A phenylalanine on a helix, with methionines and a leucine around it, marked the site on this target, an SCP2 domain-containing protein from Rubrobacter. Beside it ran a short strand bearing lysines. The binder was a 124-residue nanobody.

Target sequence: MEYGSAREYFEKMREELDADQIRELKGTYGFDIRDAGKFIVRFNEDGTLEVFDGDAGVEPDCTLMAKEKDWLSIVSGKTKPMSAFMTNKLKVKGSLGKAMKLQKVLDGGSR

Starting nanobody: EVQLVESGGGVVQPGRSLRLSCAASGFTFSDAIMHWVRQAPGKGLEWIGYIFSDDLVDYNPSLKSLVTISRDDSTNTLYLQMNSLRAEDTAIYYCAKTTIIEEDGILKPNPPYWGKGTLVTVSS

In silico complex, binder last:
């Protein structure tokens, strides 16, 4: 799946994930996408997710940081998330366990 | 002192299966991202795959149908299962580790530490 912007990705995110993936992630994730903005995504136990524009006044369990170009490459499957992390194109703050679970969803979502 | 010791190599006939082991010590194994990499004679390094946990595994797309990576955190051992071996799978097989550290709240990978390798020769 290709996206024209990071905002488009987050707007369509609930259409791309199934309820089991959402429950596995459960928690609050931050996305600081340079040249696009900050997004907060809450993955709920009931299999729903909510996307907030901006920092929402809460500290996420895990925050992913990237340039918009690199983010789009990751979510389209052109760059593996682990490769981006190892080359400093994807930075991570907070919970490693949650970051690794999200990486699995991003990578496995390349269907 | 970090140690990675591969074993299980040797001469094997084409079509057979082989399981390689990597015994790890000197670090917290469960915190490490573990890799398998191979180098065929006269060739460069070829990444096989990595594992962080049973649910977080990825493979080189060209090898995905032929290999399985697993780990046993209770024995600090990494495994590579290879099936339907071919002459082109002749190589030195290395395990490697990447440890994730936190600096100023940011998670960073350390450079990989490599084992010494184990030779697999696929020959009739």
């Amino acid at each position: 799946m290709e996206y024209g912007s990071a905002r488009e990705y987050f707007e369509k995110m609930r259409e791309e994930l199934d309820a089991d993936q959402i429950r596995e992630l459960k928690g609050t994730y931050g996305f600081d996408i340079r040249d696009a903005g900050k997004f907060i995504v809450r993955f709920n136990e009931d299999g729903t997710l909510e996307v907030f524009d901006g920092d929402a006044g809460v500290e996420p369990d895990c925050t992913l940081m990237a340039k918009e170009k690199d983010w789009l490459s990751i979510v389209s499957g052109k760059t593996k998330p682990m490769s981006a992390f190892m080359t400093n194109k994807l930075k991570v703050k907070g919970s490693l366990g949650k970051a690794m679970k999200l990486q699995k969803v991003l990578d496995g979502g390349s269907r | 002192e970090v140690q990675l010791v591969e074993s299980g190599g040797g001469v094997v006939q084409p079509g057979r299966s082989l399981r390689l082991s990597c015994a790890a010590s000197g670090f917290t194994f469960s915190d490490a991202i573990m890799h398998w990499v191979r180098q065929a004679p006269g060739k460069g390094l070829e990444w096989i795959g990595y594992i962080f946990s049973d649910d977080l595994v990825d493979y080189n797309p060209s090898l995905k149908s032929l290999v399985t990576i697993s780990r046993d955190d209770s024995t600090n051992t990494l495994y590579l299962q290879m099936n339907s071996l071919r002459a082109e799978d002749t190589a030195i097989y290395y395990c490697a580790k990447t440890t994730i550290i936190e600096e100023d709240g940011i998670l960073k990978p350390n450079p990989p530490y490599w084992g010494k390798g184990t030779l697999v020769t696929v020959s009739s």

All structures and binding changes here came from computed predictions, not measurements.

At the start, the binder's CDR3 loop covered the target's F85 with I100, L107 and P109, and L107 also formed a backbone hydrogen bond with the target's V92. In CDR1, I33 rested on the target's M82. In CDR2, Y50 also met M82, while F52 lay against the target's L96 and M100.

The first candidate combined L56A and V57I in CDR2. Owing to these replacements, the modelled complex strengthened, and this became the working design. L56 had leaned on the target's M100 and K104, whereas alanine only grazed its Q103, and I57 just reached its K80. Elsewhere, the binder's I33 and H35 settled onto the target's M86 as T98 left it, Y50 gained a hydrogen bond to the backbone of the target's S83, and D58 lost its salt bridge to K80. The benefit may have come from this reseating, though neither replacement was tested alone.

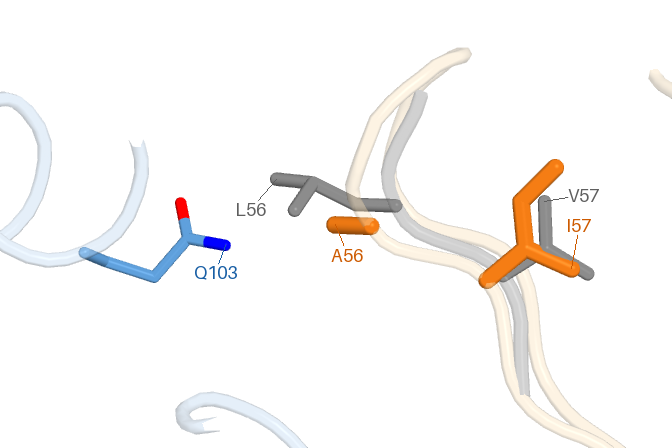
L56A and V57I near the target's Q103, with the old binder laid onto the new pose, old side chains in gray, new ones in orange and target residues in blue. These views use one predicted model apiece and draw its polar contacts as dashes; some don't hold up in repeat predictions, and the text doesn't count them.

Next came H35R in CDR1 with I106L in CDR3. Predicted binding after these replacements was much weaker. Histidine had sat against the target's M86, but arginine found no steady partner. Leucine traded packing on the target's K93 for glancing contacts, and the binder's Y50 lost its bond to the S83 backbone. A long, charged side chain probably suited the methionine surface poorly, although the leucine may have shared the blame.

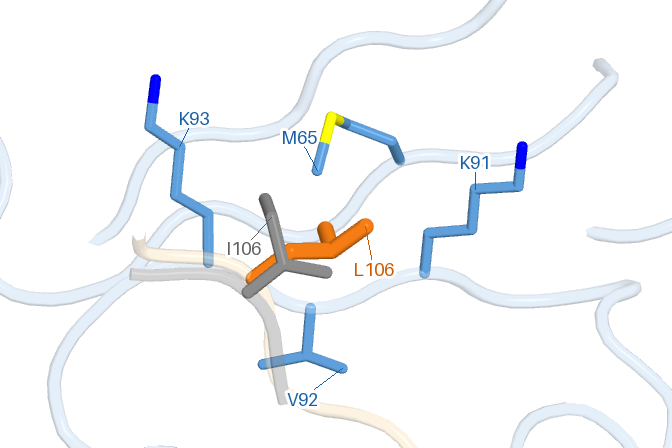
I106L beside the target's M65, K91, V92 and K93.

Under the I106E variant, interaction with the target was predicted to be favoured, and the replacement was carried forward. Isoleucine had lain against the target's K93, while glutamate lay against both K91 and K93. An acidic side chain plausibly suited these positively charged neighbours better than a hydrocarbon did, even though no salt bridge appeared.

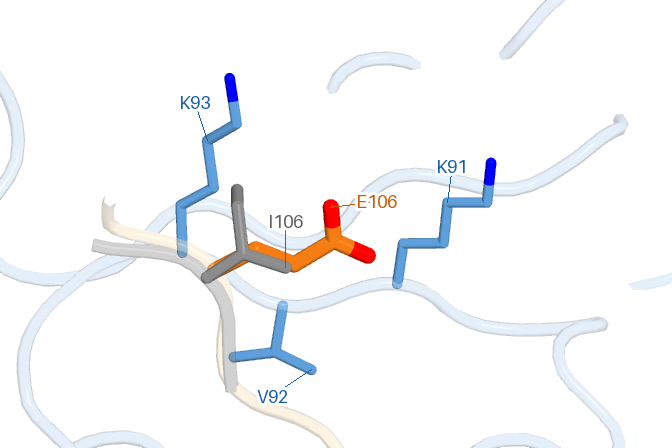
I106E beside the target's K91, V92 and K93.

With A32S, A56N and N110V, one in each binding loop, the binder's modelled hold on the target loosened sharply. Binder positions 32 and 110 made no steady contact before or after. N56 turned a light touch on the target's Q103 into a hydrogen bond, but the binder's Y50 lost its hydrogen bonds to S83, and I33 slid from the target's M86 to M82. The new bond apparently could not make up for that disturbance.

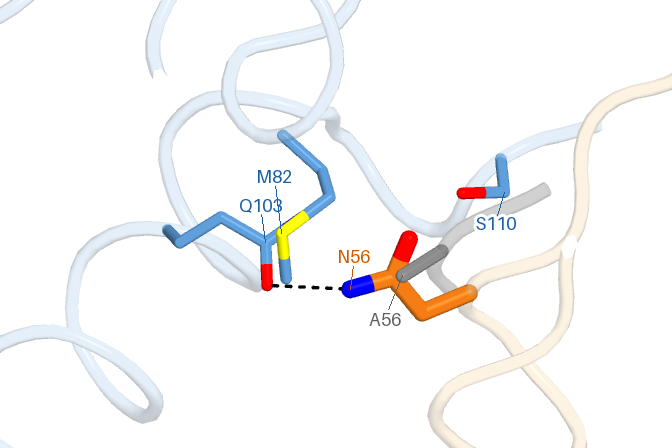
A56N with the target's M82, Q103 and S110.

Once S53T was in the sequence, predicted affinity was essentially unchanged. Neither serine nor threonine at this CDR2 position engaged the target steadily, so the extra methyl group presumably had little to act on. The working design kept its serine.

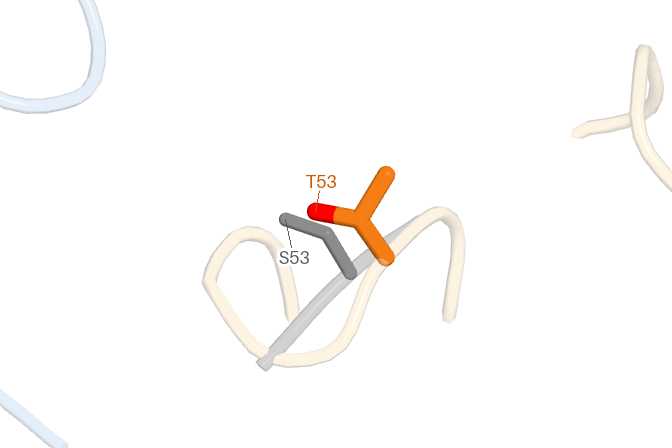
S53T, with no target residue close enough to be drawn.

The combination of Y50V, I100L and L107V was likely, relative to the working design, to be very detrimental to binding. Y50 had spanned the target's M82, S83 and M86 and hydrogen-bonded to S83, but valine merely brushed M82. In CDR3, residue 100 moved from the target's F85 and L96 to its M100, and V107 lost both the leucine's packing and its backbone bond. The nanobody took a different pose, perhaps because several supports went at once.

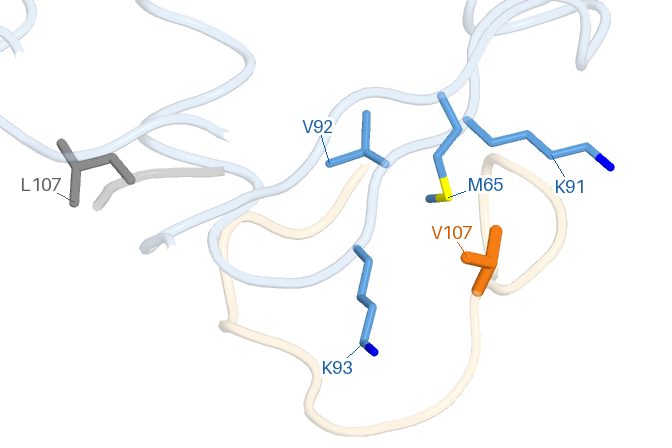
L107V near the target's M65, K91, V92 and K93, with the old binder laid onto the new pose.

Owing to I33T, a lone replacement in CDR1, the computed complex weakened greatly. Isoleucine had pressed against the target's M86, whereas threonine only skimmed M82, and the binder's F52 also came away from the target's M100. Threonine is branched like isoleucine but smaller and polar, which suggested that this spot needed a larger nonpolar surface.

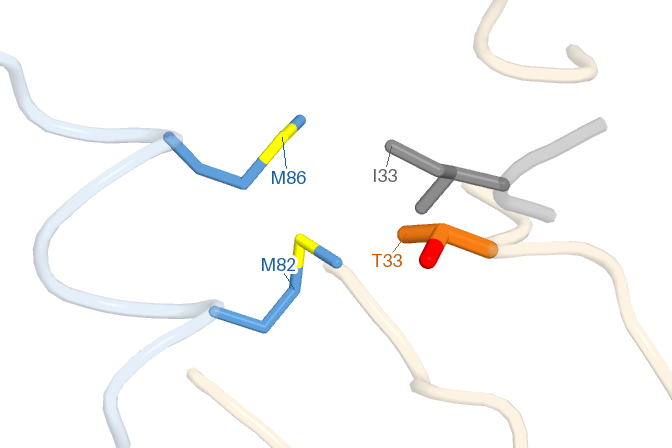
I33T with the target's M82 and M86.

Another candidate changed neighbours in CDR3, E106Q and L107V. Binding afterwards was predicted to be far weaker, and the nanobody could not be placed reliably, leaving no new contacts to read. Glutamine removed the negative charge beside the target's K91 and K93, and valine shortened the side chain that had reached its F85, V92 and L96. Either loss could have mattered.

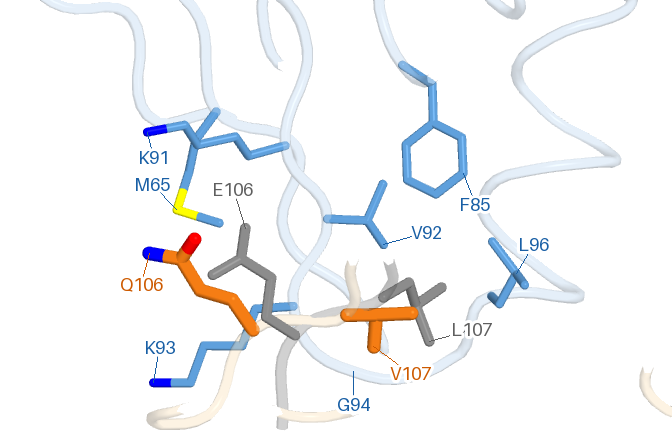
L107V and E106Q with the target's F85, K91, V92, K93 and L96.

Under the variant carrying D55T, T98N and N110D, the modelled interaction was favoured, and all three joined the working design. In CDR2, D55 had rested on the target's K104 with a backbone hydrogen bond to Q103. T55 instead made a backbone hydrogen bond to the target's K80 and lay against its D107, an acidic neighbour that a neutral side chain may approach more easily. Binder positions 98 and 110 had no steady contact either way, so the contacts did not explain any part they played.

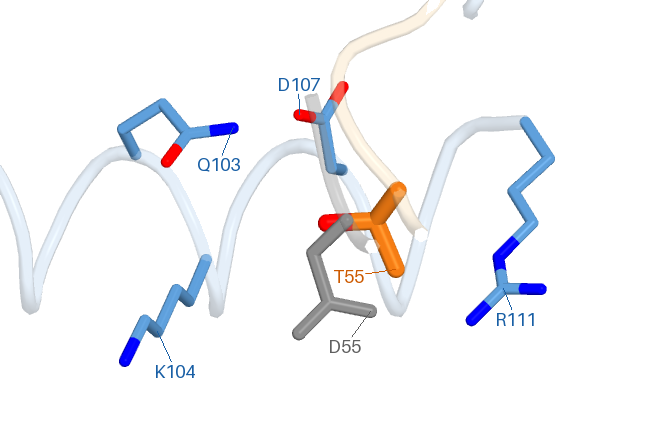
D55T with the target's Q103, K104, D107 and R111.

With I100F in CDR3, the predicted hold on the target loosened considerably. Phenylalanine kept isoleucine's contacts with the target's F85 and L96 and even added M82, so the contacts alone did not account for the drop. Possibly the rigid ring fitted this hydrophobic patch less comfortably than the compact, branched isoleucine.

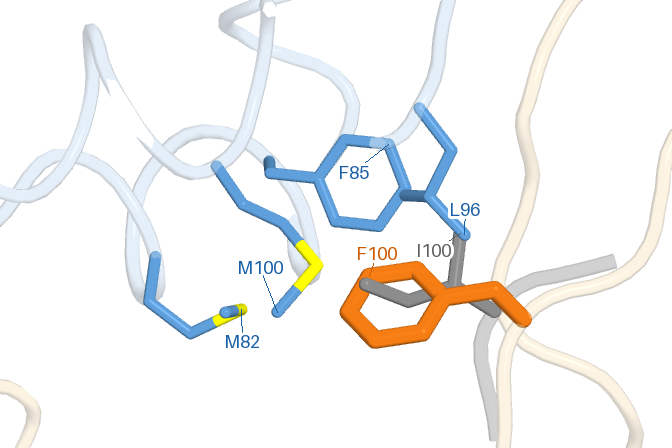
I100F among the target's M82, F85, L96 and M100.

Once T55V, G105A and L107F were in the sequence, expected affinity was far lower, and no trustworthy pose emerged. In the working design, G105 and L107 had bonded backbone to backbone with the target's G94 and V92. An added methyl group or a bulky ring could have crowded that close pairing, while valine removed a hydroxyl from the residue beside the target's D107. Their separate effects remained unknown.

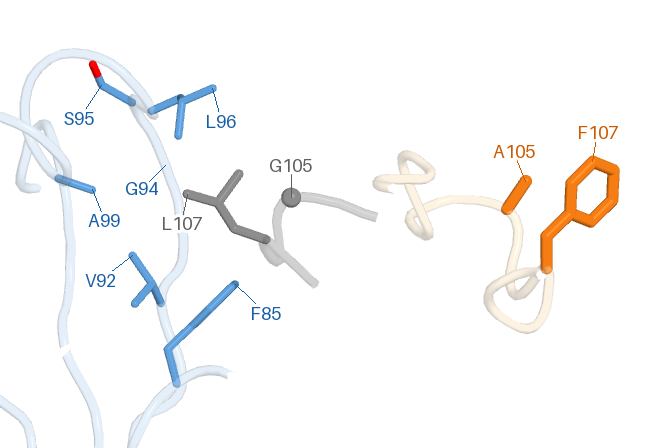
L107F and G105A laid onto the earlier design's pose, near the target's F85, V92, G94 and L96.

Y50W in CDR2 was likely, by the prediction, to be detrimental to binding. Tryptophan still covered the target's M82, S83 and M86 and still hydrogen-bonded to S83, but the bond to that residue's backbone was gone. The retained aromatic packing may have limited the damage, while tyrosine's hydroxyl seemed the better match for the serine.

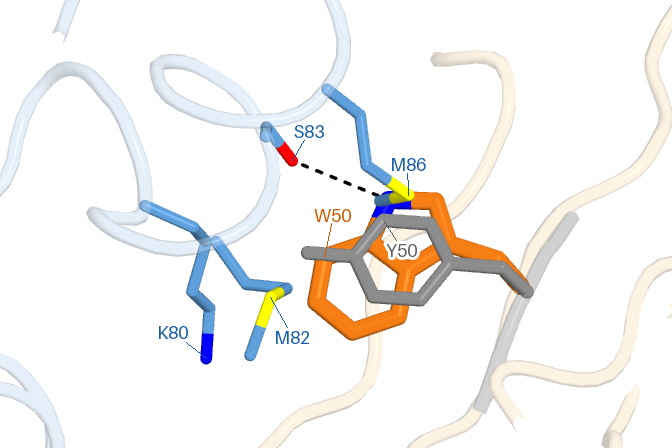
Y50W with the target's K80, M82, S83 and M86.

Owing to I100W, the modelled complex weakened severely, and the binder had no dependable placement. Tryptophan is much larger than the isoleucine that had nestled against the target's F85 and L96. As with phenylalanine, a mismatch of shape was a reasonable guess.

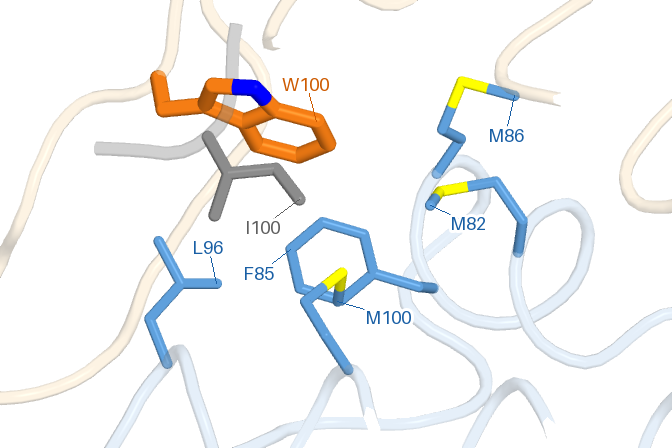
I100W laid onto the earlier design's pose, among the target's M82, F85, M86, L96 and M100.

Binding after I33L and I100L together was computed to be much weaker, again without a reliable pose. Leucine has the same atoms as isoleucine but branches one carbon farther from the backbone. The result hinted that being hydrophobic was not enough against the target's M86, against its F85 and L96, or in both places.

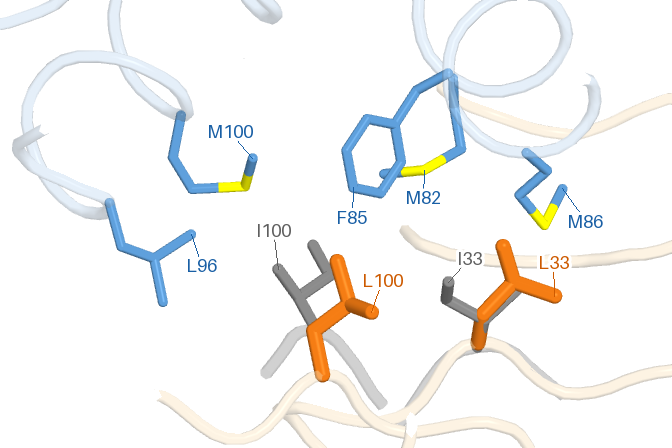
I100L and I33L laid onto the earlier design's pose, with the target's M82, F85, M86, L96 and M100.

Under the variant with F52Y, I100F and K108G, interaction was predicted to be strongly disfavoured, and the pose was uncertain. Tyrosine added a hydroxyl to a ring that had lain on the target's M82 and M100, and glycine replaced a lysine that scarcely met its F85. I100F had already done badly alone, so this said little about the other two.

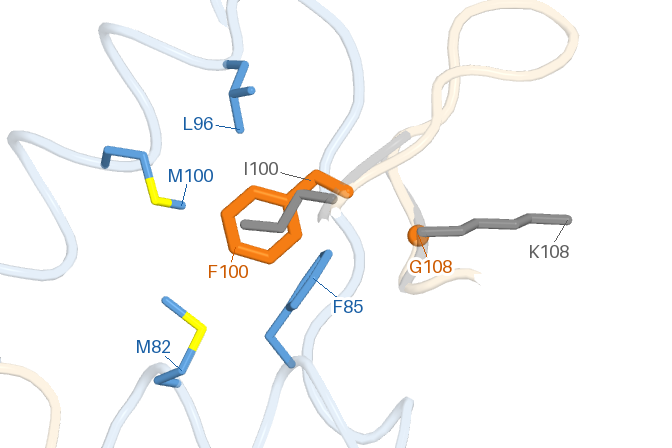
I100F and K108G with the target's M82, F85, L96 and M100.

With I33N, the binder's computed hold loosened markedly. Asparagine made no steady contact where isoleucine had met the target's M86. The binder's H35 and Y50 also left that methionine, although P109 reached it, and Y50 lost its bond to the S83 backbone. As with threonine, a polar residue here appeared to unsettle the surrounding packing.

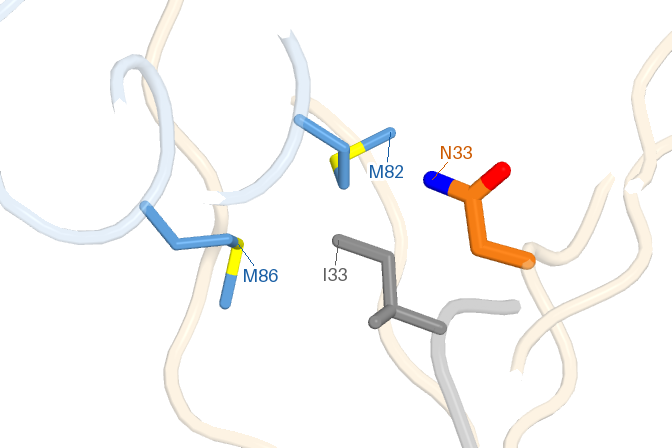
I33N with the target's M82 and M86.

The best design overall carried D55T, L56A, V57I, T98N, I106E and N110D. It was predicted to bind far better than the starting nanobody, with a confidently modelled interface.

Final nanobody: EVQLVESGGGVVQPGRSLRLSCAASGFTFSDAIMHWVRQAPGKGLEWIGYIFSDTAIDYNPSLKSLVTISRDDSTNTLYLQMNSLRAEDTAIYYCAKNTIIEEDGELKPDPPYWGKGTLVTVSS

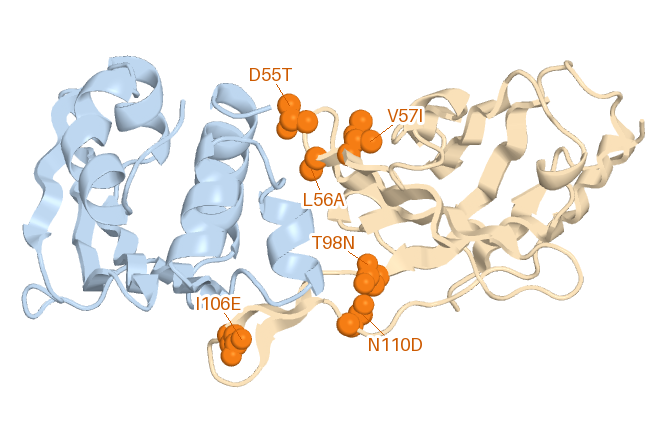
The whole final complex, with the target in pale blue, the binder in pale orange and the side chains that differ from the start as orange spheres.

Against this target, the predictions favoured closely fitted hydrophobic side chains on the helical patch: the binder's I33 and H35 on M86, F52 on M82 and M100, and I100 and L107 on F85 and L96, with P109 also covering F85. Tyrosine at binder position 50 supplied both packing and hydrogen bonds to the target's S83. Along the target's strand and adjoining loop, they favoured backbone pairing through the binder's G105 and L107, with glutamate at 106 facing the target's K93. Threonine at binder position 55 and alanine at 56 belonged to improved candidates, though neither was isolated.

The things to avoid in the binder were polar residues at 33, aromatic rings at 100 and, less severely, tryptophan at 50. Every candidate that altered L107 also fared badly, always alongside other replacements. In these predictions, the gains came from adjusting the rim of the interface while leaving its hydrophobic centre alone.